The starting design is a 69-residue minibinder directed at a DUF6504 domain-containing protein from Streptosporangiaceae.

Target sequence: MRRYDEPATVHTDDNEQPTRFTAWGRDYAIAEILGPHWEEVLPWWTGEHAGQSLEERTVRHYRVRANGRQKSAVVELVQTGEEWRVVAVED

Starting binder sequence: NALLARLKREYRRVWRFFRLYGRYLGRRARARGPEGPAAMSPREREAMVIYRRYRLRLRILDAQIKALA

Backbone model:
């Protein structure tokens, strides 16, 4: 498993589940969401997150099977507010 | 403001449990492989139920605190 902090643009379906994303300048289709997503909420009582809304403080994790041009991989996508990142690639 | 202080204290308590269960479920998701919910153990399924209850409680408390701010 390799760890990253790579910005991503993620498209979701009508149930807000991710269906495809762009990262590293490349497009990936999400063939499958691997199990339920899980969340963390950042503490509002620390200086870094004071004044943020619940949505802005919610961090959602999705494990997905991503298909690129030549191979697939399991990827962990993280959503914080409206921003998404790739944080891990598993073989 | 006694009510606000009580809600904030309750929020921190619920938040700690929510974080504990969320971290556990994340570790199990990474270890479980690509099989999805049907591959969750009884312990993992129980943890998911508890986690969802804490998530709901936390959202309610957040709204209550925001309304009093």
């Amino acid at each position: 498993m390799r760890r990253y902090d790579e910005p991503a643009t993620v498209h979701t379906d009508d149930n807000e589940q991710p269906t495809r994303f762009t990262a590293w300048g490349r497009d990936y289709a999400i063939a499958e969401i691997l199990g339920p997503h899980w969340e963390e909420v950042l503490p509002w009582w620390t200086g870094e997150h004071a004044g943020q809304s619940l949505e802005e403080r919610t961090v959602r994790h999705y494990r997905v099977r991503a298909n690129g041009r030549q191979k697939s991989a399991v990827v962990e996508l993280v959503q914080t507010g409206e921003e998404w990142r790739v944080v891990a690639v598993e073989d | 403001n006694a009510l606000l202080a009580r809600l904030k204290r309750e929020y921190r308590r619920v938040w700690r449990f929510f974080r504990l269960y969320g971290r556990y479920l994340g570790r199990r998701a990474r270890a479980r492989g690509p099989e999805g919910p049907a591959a969750m153990s009884p312990r993992e399924r129980e943890a998911m139920v508890i986690y969802r209850r804490y998530r709901l409680r936390l959202r309610i408390l957040d709204a209550q605190i925001k309304a009093l701010a």

All structures and binding effects described here are inferred by computation, not observed in experiments.

The binder has two helices joined by a loop. On helix 1, K8, Y11, R12, W15 and F18 cover the target segment from E39 to W45, while A29 and the loop residue G33 hydrogen-bond through their backbones to target R63. On helix 2, M48 and Y51 meet target P36 and E39, respectively. Binder R55 and R59 form salt bridges with target E39, and binder D62 pairs with target R57. Each variant makes one replacement in the incumbent, the best binder so far.

## Variant 1: A29->D

Binder A29 rests against target W38 and hydrogen-bonds through its backbone to target R63. Aspartate brings a large predicted loss. No reliable binding arrangement emerges, possibly because a carboxylate is costly to bury against the tryptophan ring, even with an arginine nearby.

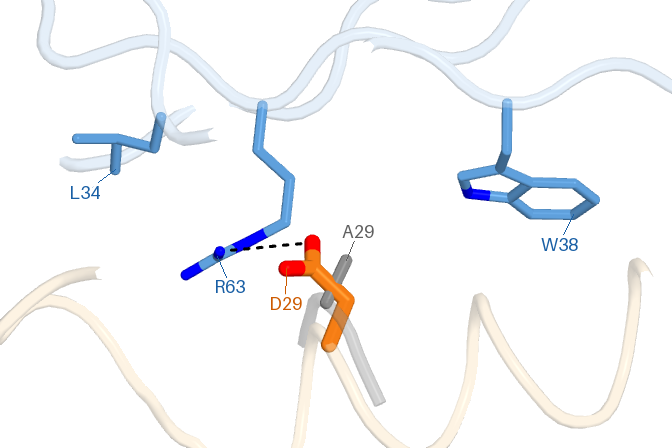
A29->D, with the old side chain in gray, the new one in orange, and target L34, W38 and R63 in blue. Throughout, dashed lines are the polar contacts of just the one model drawn; some don't hold up in repeat predictions, and the text doesn't count them.

## Variant 2: R32->L

Binder R32, at the end of helix 1, has no persistent contact with the target. The leucine variant severely underperforms in silico and cannot be placed with confidence. The contacts do not explain this result.

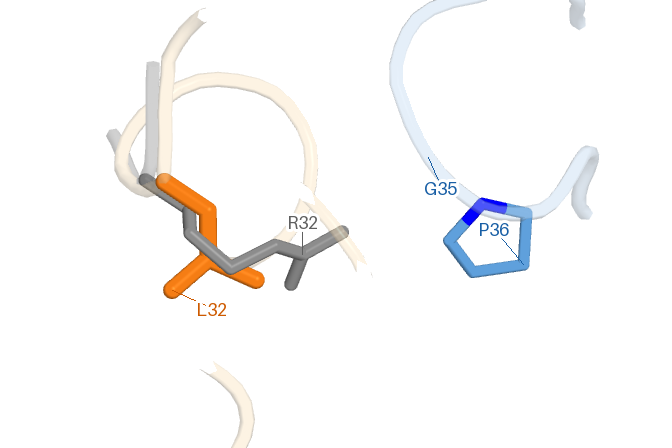
R32->L, shown with target G35 and P36.

## Variant 3: W15->Y

In helix 1, W15 lies against target V41, P43 and W45 and hydrogen-bonds to the V41 backbone. Tyrosine comes out far behind in the prediction, leaving the binding mode uncertain. Its smaller ring probably cannot reproduce the indole's combination of a broad surface and a well-placed donor.

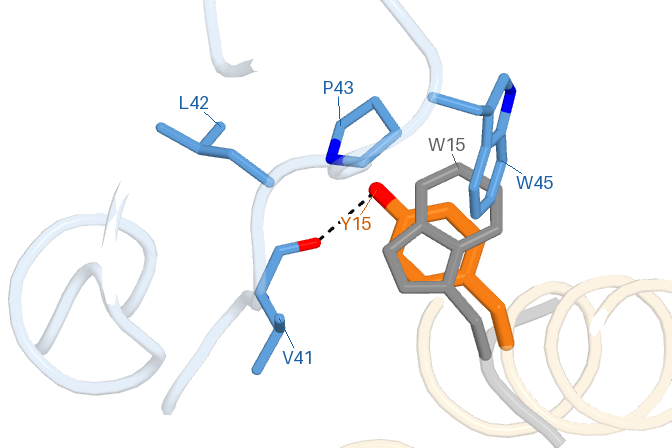
W15->Y beside target V41, L42, P43 and W45.

## Variant 4: P34->V

Binder P34, in the loop, only grazes target R65. The predicted effect of valine is positive, and the replacement is carried forward. V34 makes a backbone hydrogen bond to target R65 and contacts target V74, while binder P37 settles against target G35. Removing proline frees a backbone NH and relaxes the chain, which may let the loop fit the target strand.

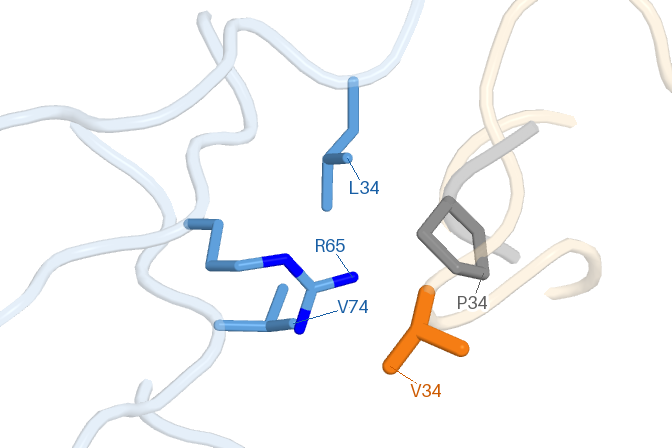
P34->V with target L34, R65 and V74.

## Variant 5: P37->L

The binder's loop residue P37 now sits against target G35. Leucine leaves the prediction essentially unchanged and is not adopted. It brushes target L34, and binder V34 loses its hydrogen bond to target R65, suggesting that this bond alone does not account for the preceding gain.

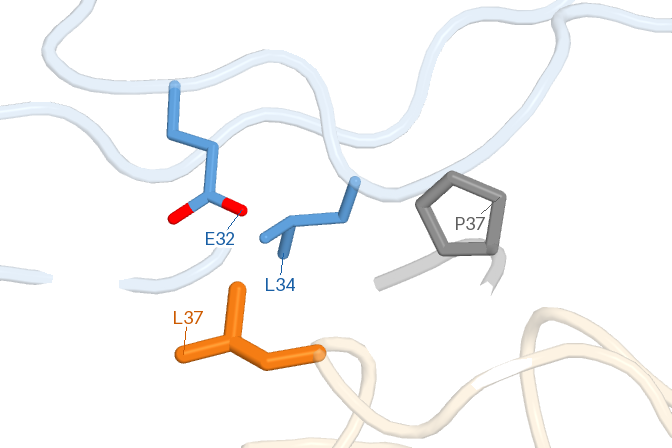
P37->L near target E32 and L34, with the old binder superimposed on the new pose.

## Variant 6: G36->L

Binder G36, also in the loop, makes marginal contact with target L34. The variant is expected to be a weaker binder than the incumbent. Leucine finds no lasting partner, so it may restrict the loop's shape while adding nothing to the interface.

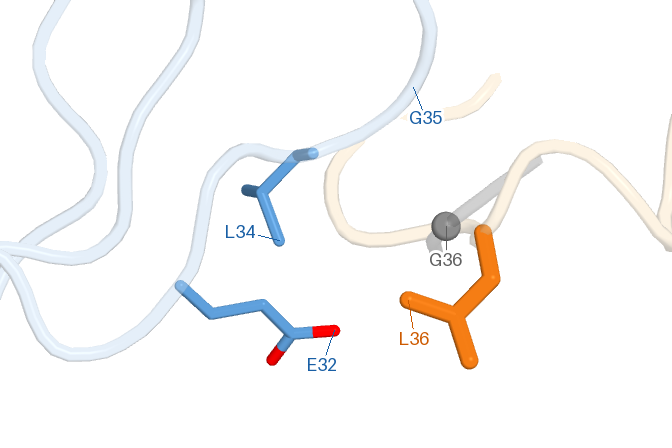
G36->L alongside target E32, L34 and G35.

## Variant 7: M48->H

In helix 2, M48 leans on target P36. The histidine variant outperforms in silico and becomes the incumbent. H48 keeps the proline contact, and binder Y51 gains contact with target W38. A compact, flat ring may fit the proline better than a flexible methionine does, helping to seat the helix.

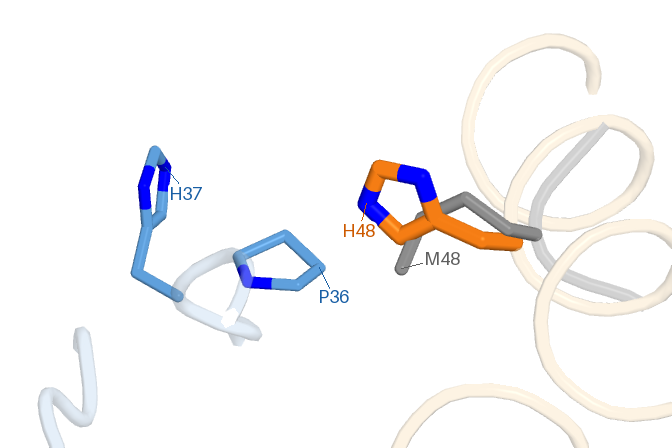
M48->H with target P36 and H37.

## Variant 8: Y11->H

Binder Y11, in helix 1, nestles against target W44 and W45 and hydrogen-bonds to target R57. The predicted effect of histidine is strongly negative. H11 touches and hydrogen-bonds to W44 but no longer engages W45 or R57. A small polar ring is probably a poor cover for the hydrophobic tryptophan pair.

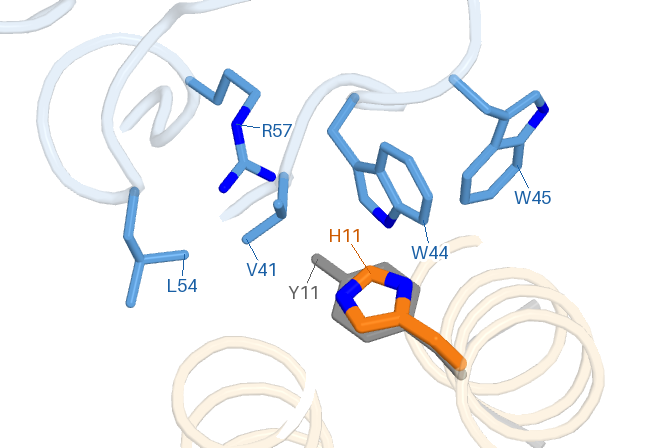
Y11->H among target V41, W44, W45, L54 and R57.

## Variant 9: Y51->H

In helix 2, Y51 contacts target W38 and hydrogen-bonds to the backbone of target E39. Histidine comes out ahead in the prediction and is retained. H51 preserves both interactions, binder L25 meets target W38, and binder R55 gains contact with target L54 and a salt bridge to target E55. Binder R59 gives up its bridge to target E39 but also escapes the like charge of target R60. The shorter ring plausibly allows a snugger fit.

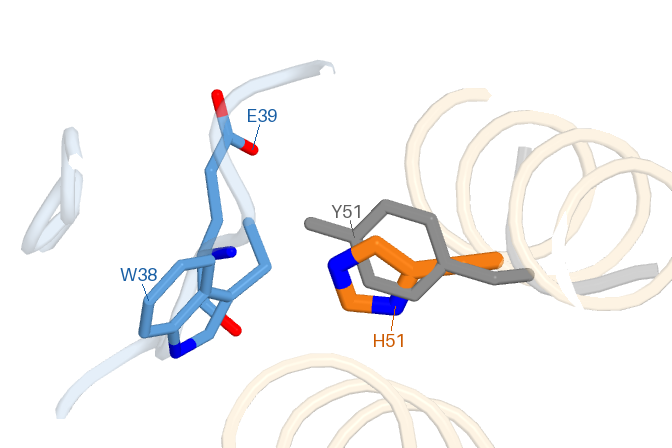
Y51->H beside target W38 and E39.

## Variant 10: R12->L

Binder R12, in helix 1, lies along target W45. Leucine performs comparably in silico, so the incumbent stands. L12 keeps that contact, although binder R30 no longer rests on target R63. Nonpolar surface seems to serve here without a positive charge.

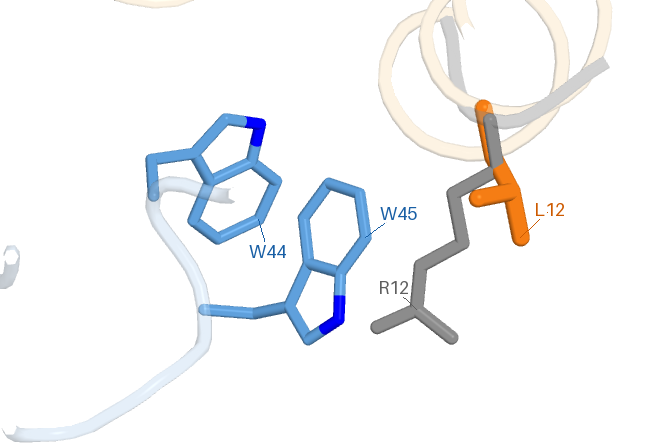
R12->L with target W44 and W45.

## Variant 11: G33->L

The backbone of binder G33, in the loop, hydrogen-bonds to target R63. The replacement yields a predicted loss. That bond disappears, binder V34 releases target R65 and V74, and binder P37 loses contact with target L34. Glycine likely permits a turn that leucine cannot easily adopt.

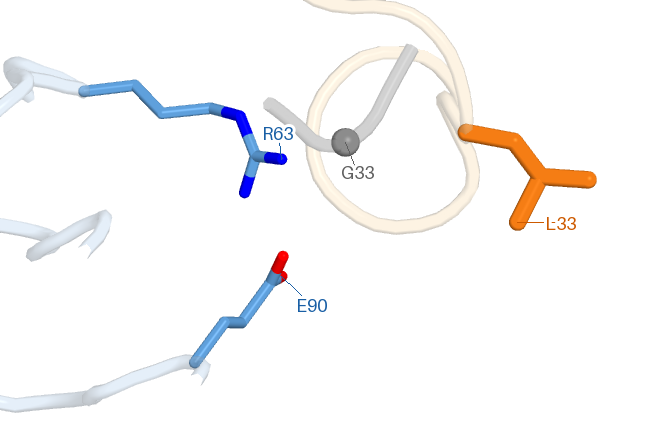
G33->L near target R63 and E90.

## Variant 12: R59->S

In the incumbent, R59 of helix 2 rests on target L54. The predicted effect of serine is neutral, and arginine stays. S59 scarcely reaches L54, and binder P37 slips off target L34. The long side chain apparently contributes little.

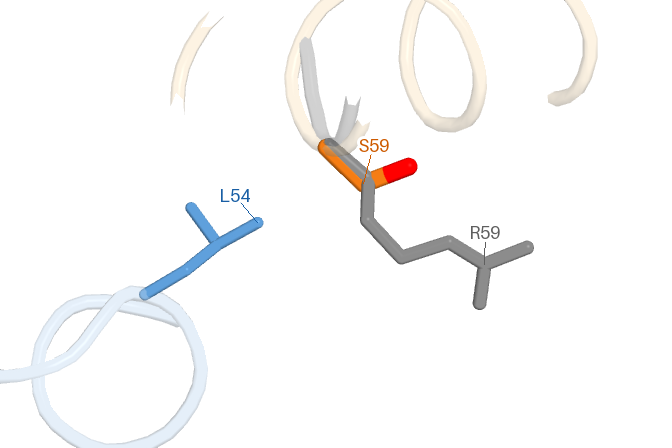
R59->S beside target L54.

## Variant 13: L25->I

Binder L25, in helix 1, abuts target W38. Isoleucine comes out level in the prediction and is not kept. It maintains that contact, while binder V34 gains contact with target E90 and binder R30 loses its packing against target R63. Either branched hydrophobic shape appears adequate.

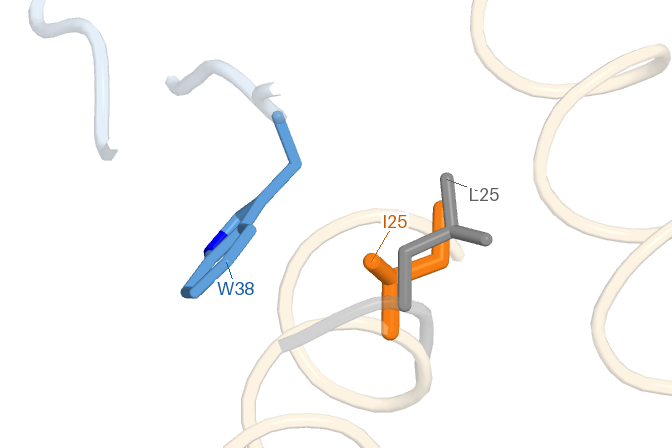
L25->I with target W38.

## Variant 14: Y11->I

Binder Y11 spans target W44 and W45 and hydrogen-bonds to target R57. The isoleucine variant is expected to bind about as well, leaving the incumbent in place. I11 contacts both tryptophans without the hydrogen bond. Target W44 trades binder K8 for contact with binder L58 and a hydrogen bond to binder D62, which leaves target L54 and R57. Binder V34 also reaches target E90. Set against the histidine result, this suggests that hydrophobic coverage matters more than aromaticity.

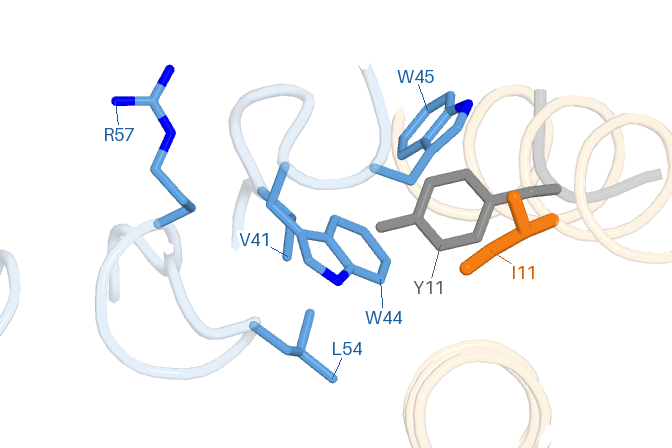
Y11->I among target V41, W44, W45, L54 and R57.

## Variant 15: L58->H

In helix 2, L58 lightly contacts target V41 and L54. The variant is expected to be a much weaker binder, and no dependable complex is obtained. A polar ring may disrupt this hydrophobic corner or the packing between the binder's helices.

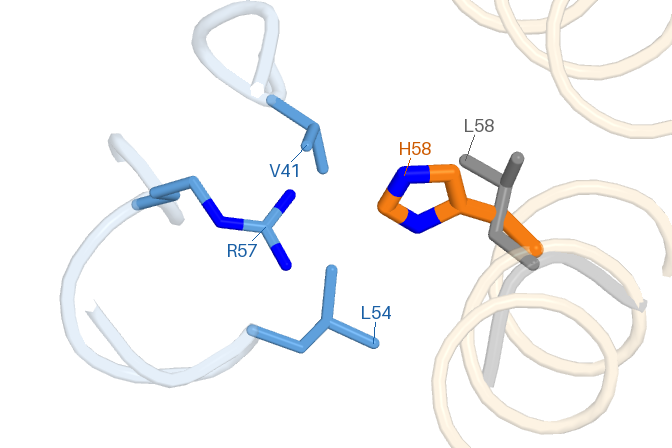
L58->H near target V41, L54 and R57, with the variant superimposed on the earlier design's pose.

## Variant 16: G22->F

Binder G22, within helix 1, skims target W38 and E39. Phenylalanine produces a large predicted loss. F22 makes only glancing contact with E39, and binder H51 loses its packing against W38. The bulky ring probably crowds a spot where the helix must approach closely.

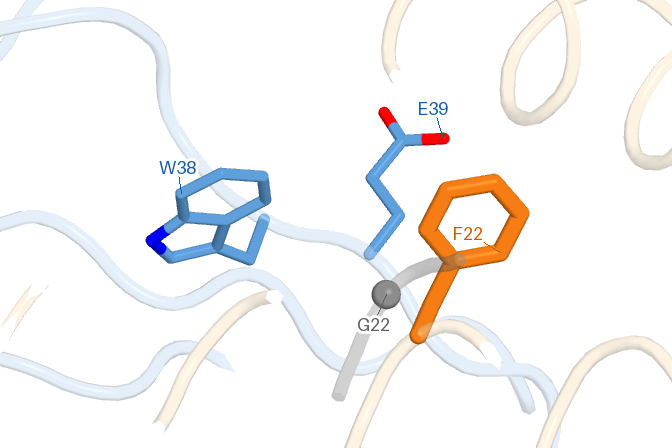
G22->F beside target W38 and E39.

## Variant 17: Y11->F

This replacement removes the hydroxyl from binder Y11, which hydrogen-bonds to target R57 and lies against target W44 and W45. The prediction shows no appreciable change, and tyrosine remains. F11 holds both tryptophans, supporting the inference that the hydrogen bond is dispensable.

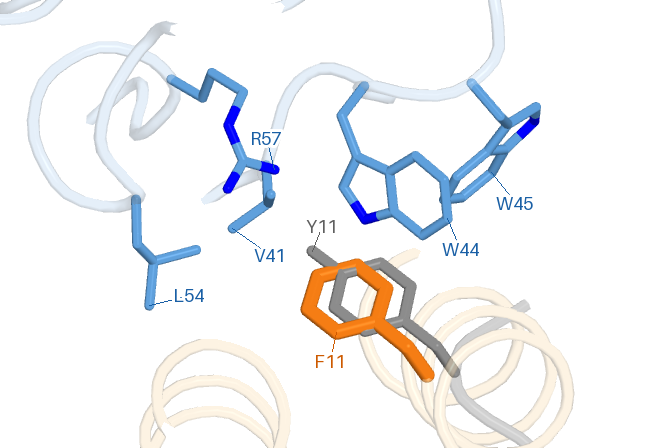
Y11->F with target V41, W44, W45, L54 and R57.

## Variant 18: R59->F

Binder R59 contacts target L54 from helix 2. Phenylalanine roughly matches the incumbent in silico and is not adopted. F59 keeps the L54 contact, while binder D62 loses its own. As with serine, the position appears tolerant of changes in size and charge.

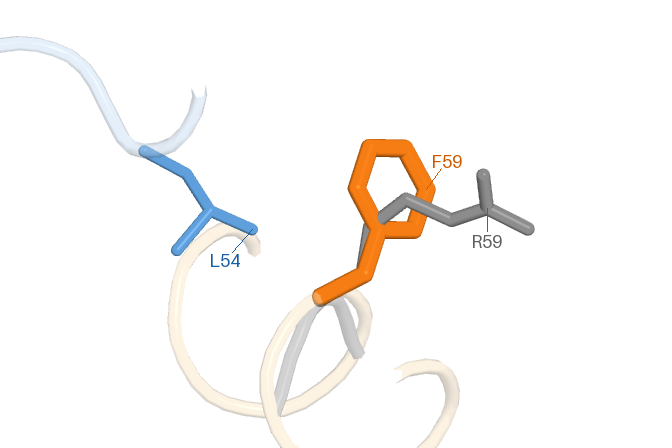
R59->F next to target L54.

## Final design and target preferences

The best design is variant 9, which combines P34->V, M48->H and Y51->H. It comes out far ahead of the starting design in the prediction, with a confidently modelled interface.

Final binder sequence: NALLARLKREYRRVWRFFRLYGRYLGRRARARGVEGPAAMSPREREAHVIHRRYRLRLRILDAQIKALA

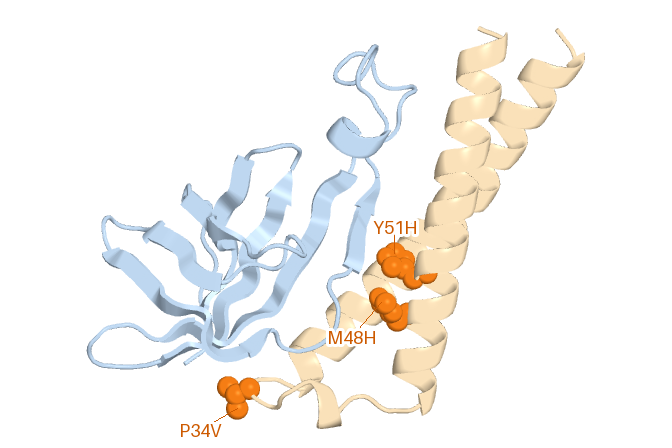
The final complex, with the target in pale blue, the binder in pale orange, and side chains that differ from the start as orange spheres.

The predictions favor a binder that covers the target's tryptophans and hydrogen-bonds to the nearby backbone. Across target V41 to W45, this means tryptophan at binder position 15 and a largely hydrophobic residue at 11, whether tyrosine, phenylalanine or isoleucine. Around target P36 to E39, it means histidines at binder positions 48 and 51, leucine or isoleucine at 25, alanine at 29 and glycine at 22. In the binder loop, glycines at 33 and 36 and valine at 34 are favored, probably because they let the backbone reach target R63 and R65. Binder F18 and the salt bridges from binder R30, R52, R55 and D62 also contribute to the modelled interface, though these positions are untested. Binder positions 12, 37 and 59 tolerate the replacements tried.

The predictions disfavor bulk in place of the binder's glycines at 22, 33 and 36, histidine at 11 or 58, aspartate at 29 and tyrosine at 15. They also favor keeping R32 over leucine, a reminder that a residue with no steady target contact is not necessarily free to change.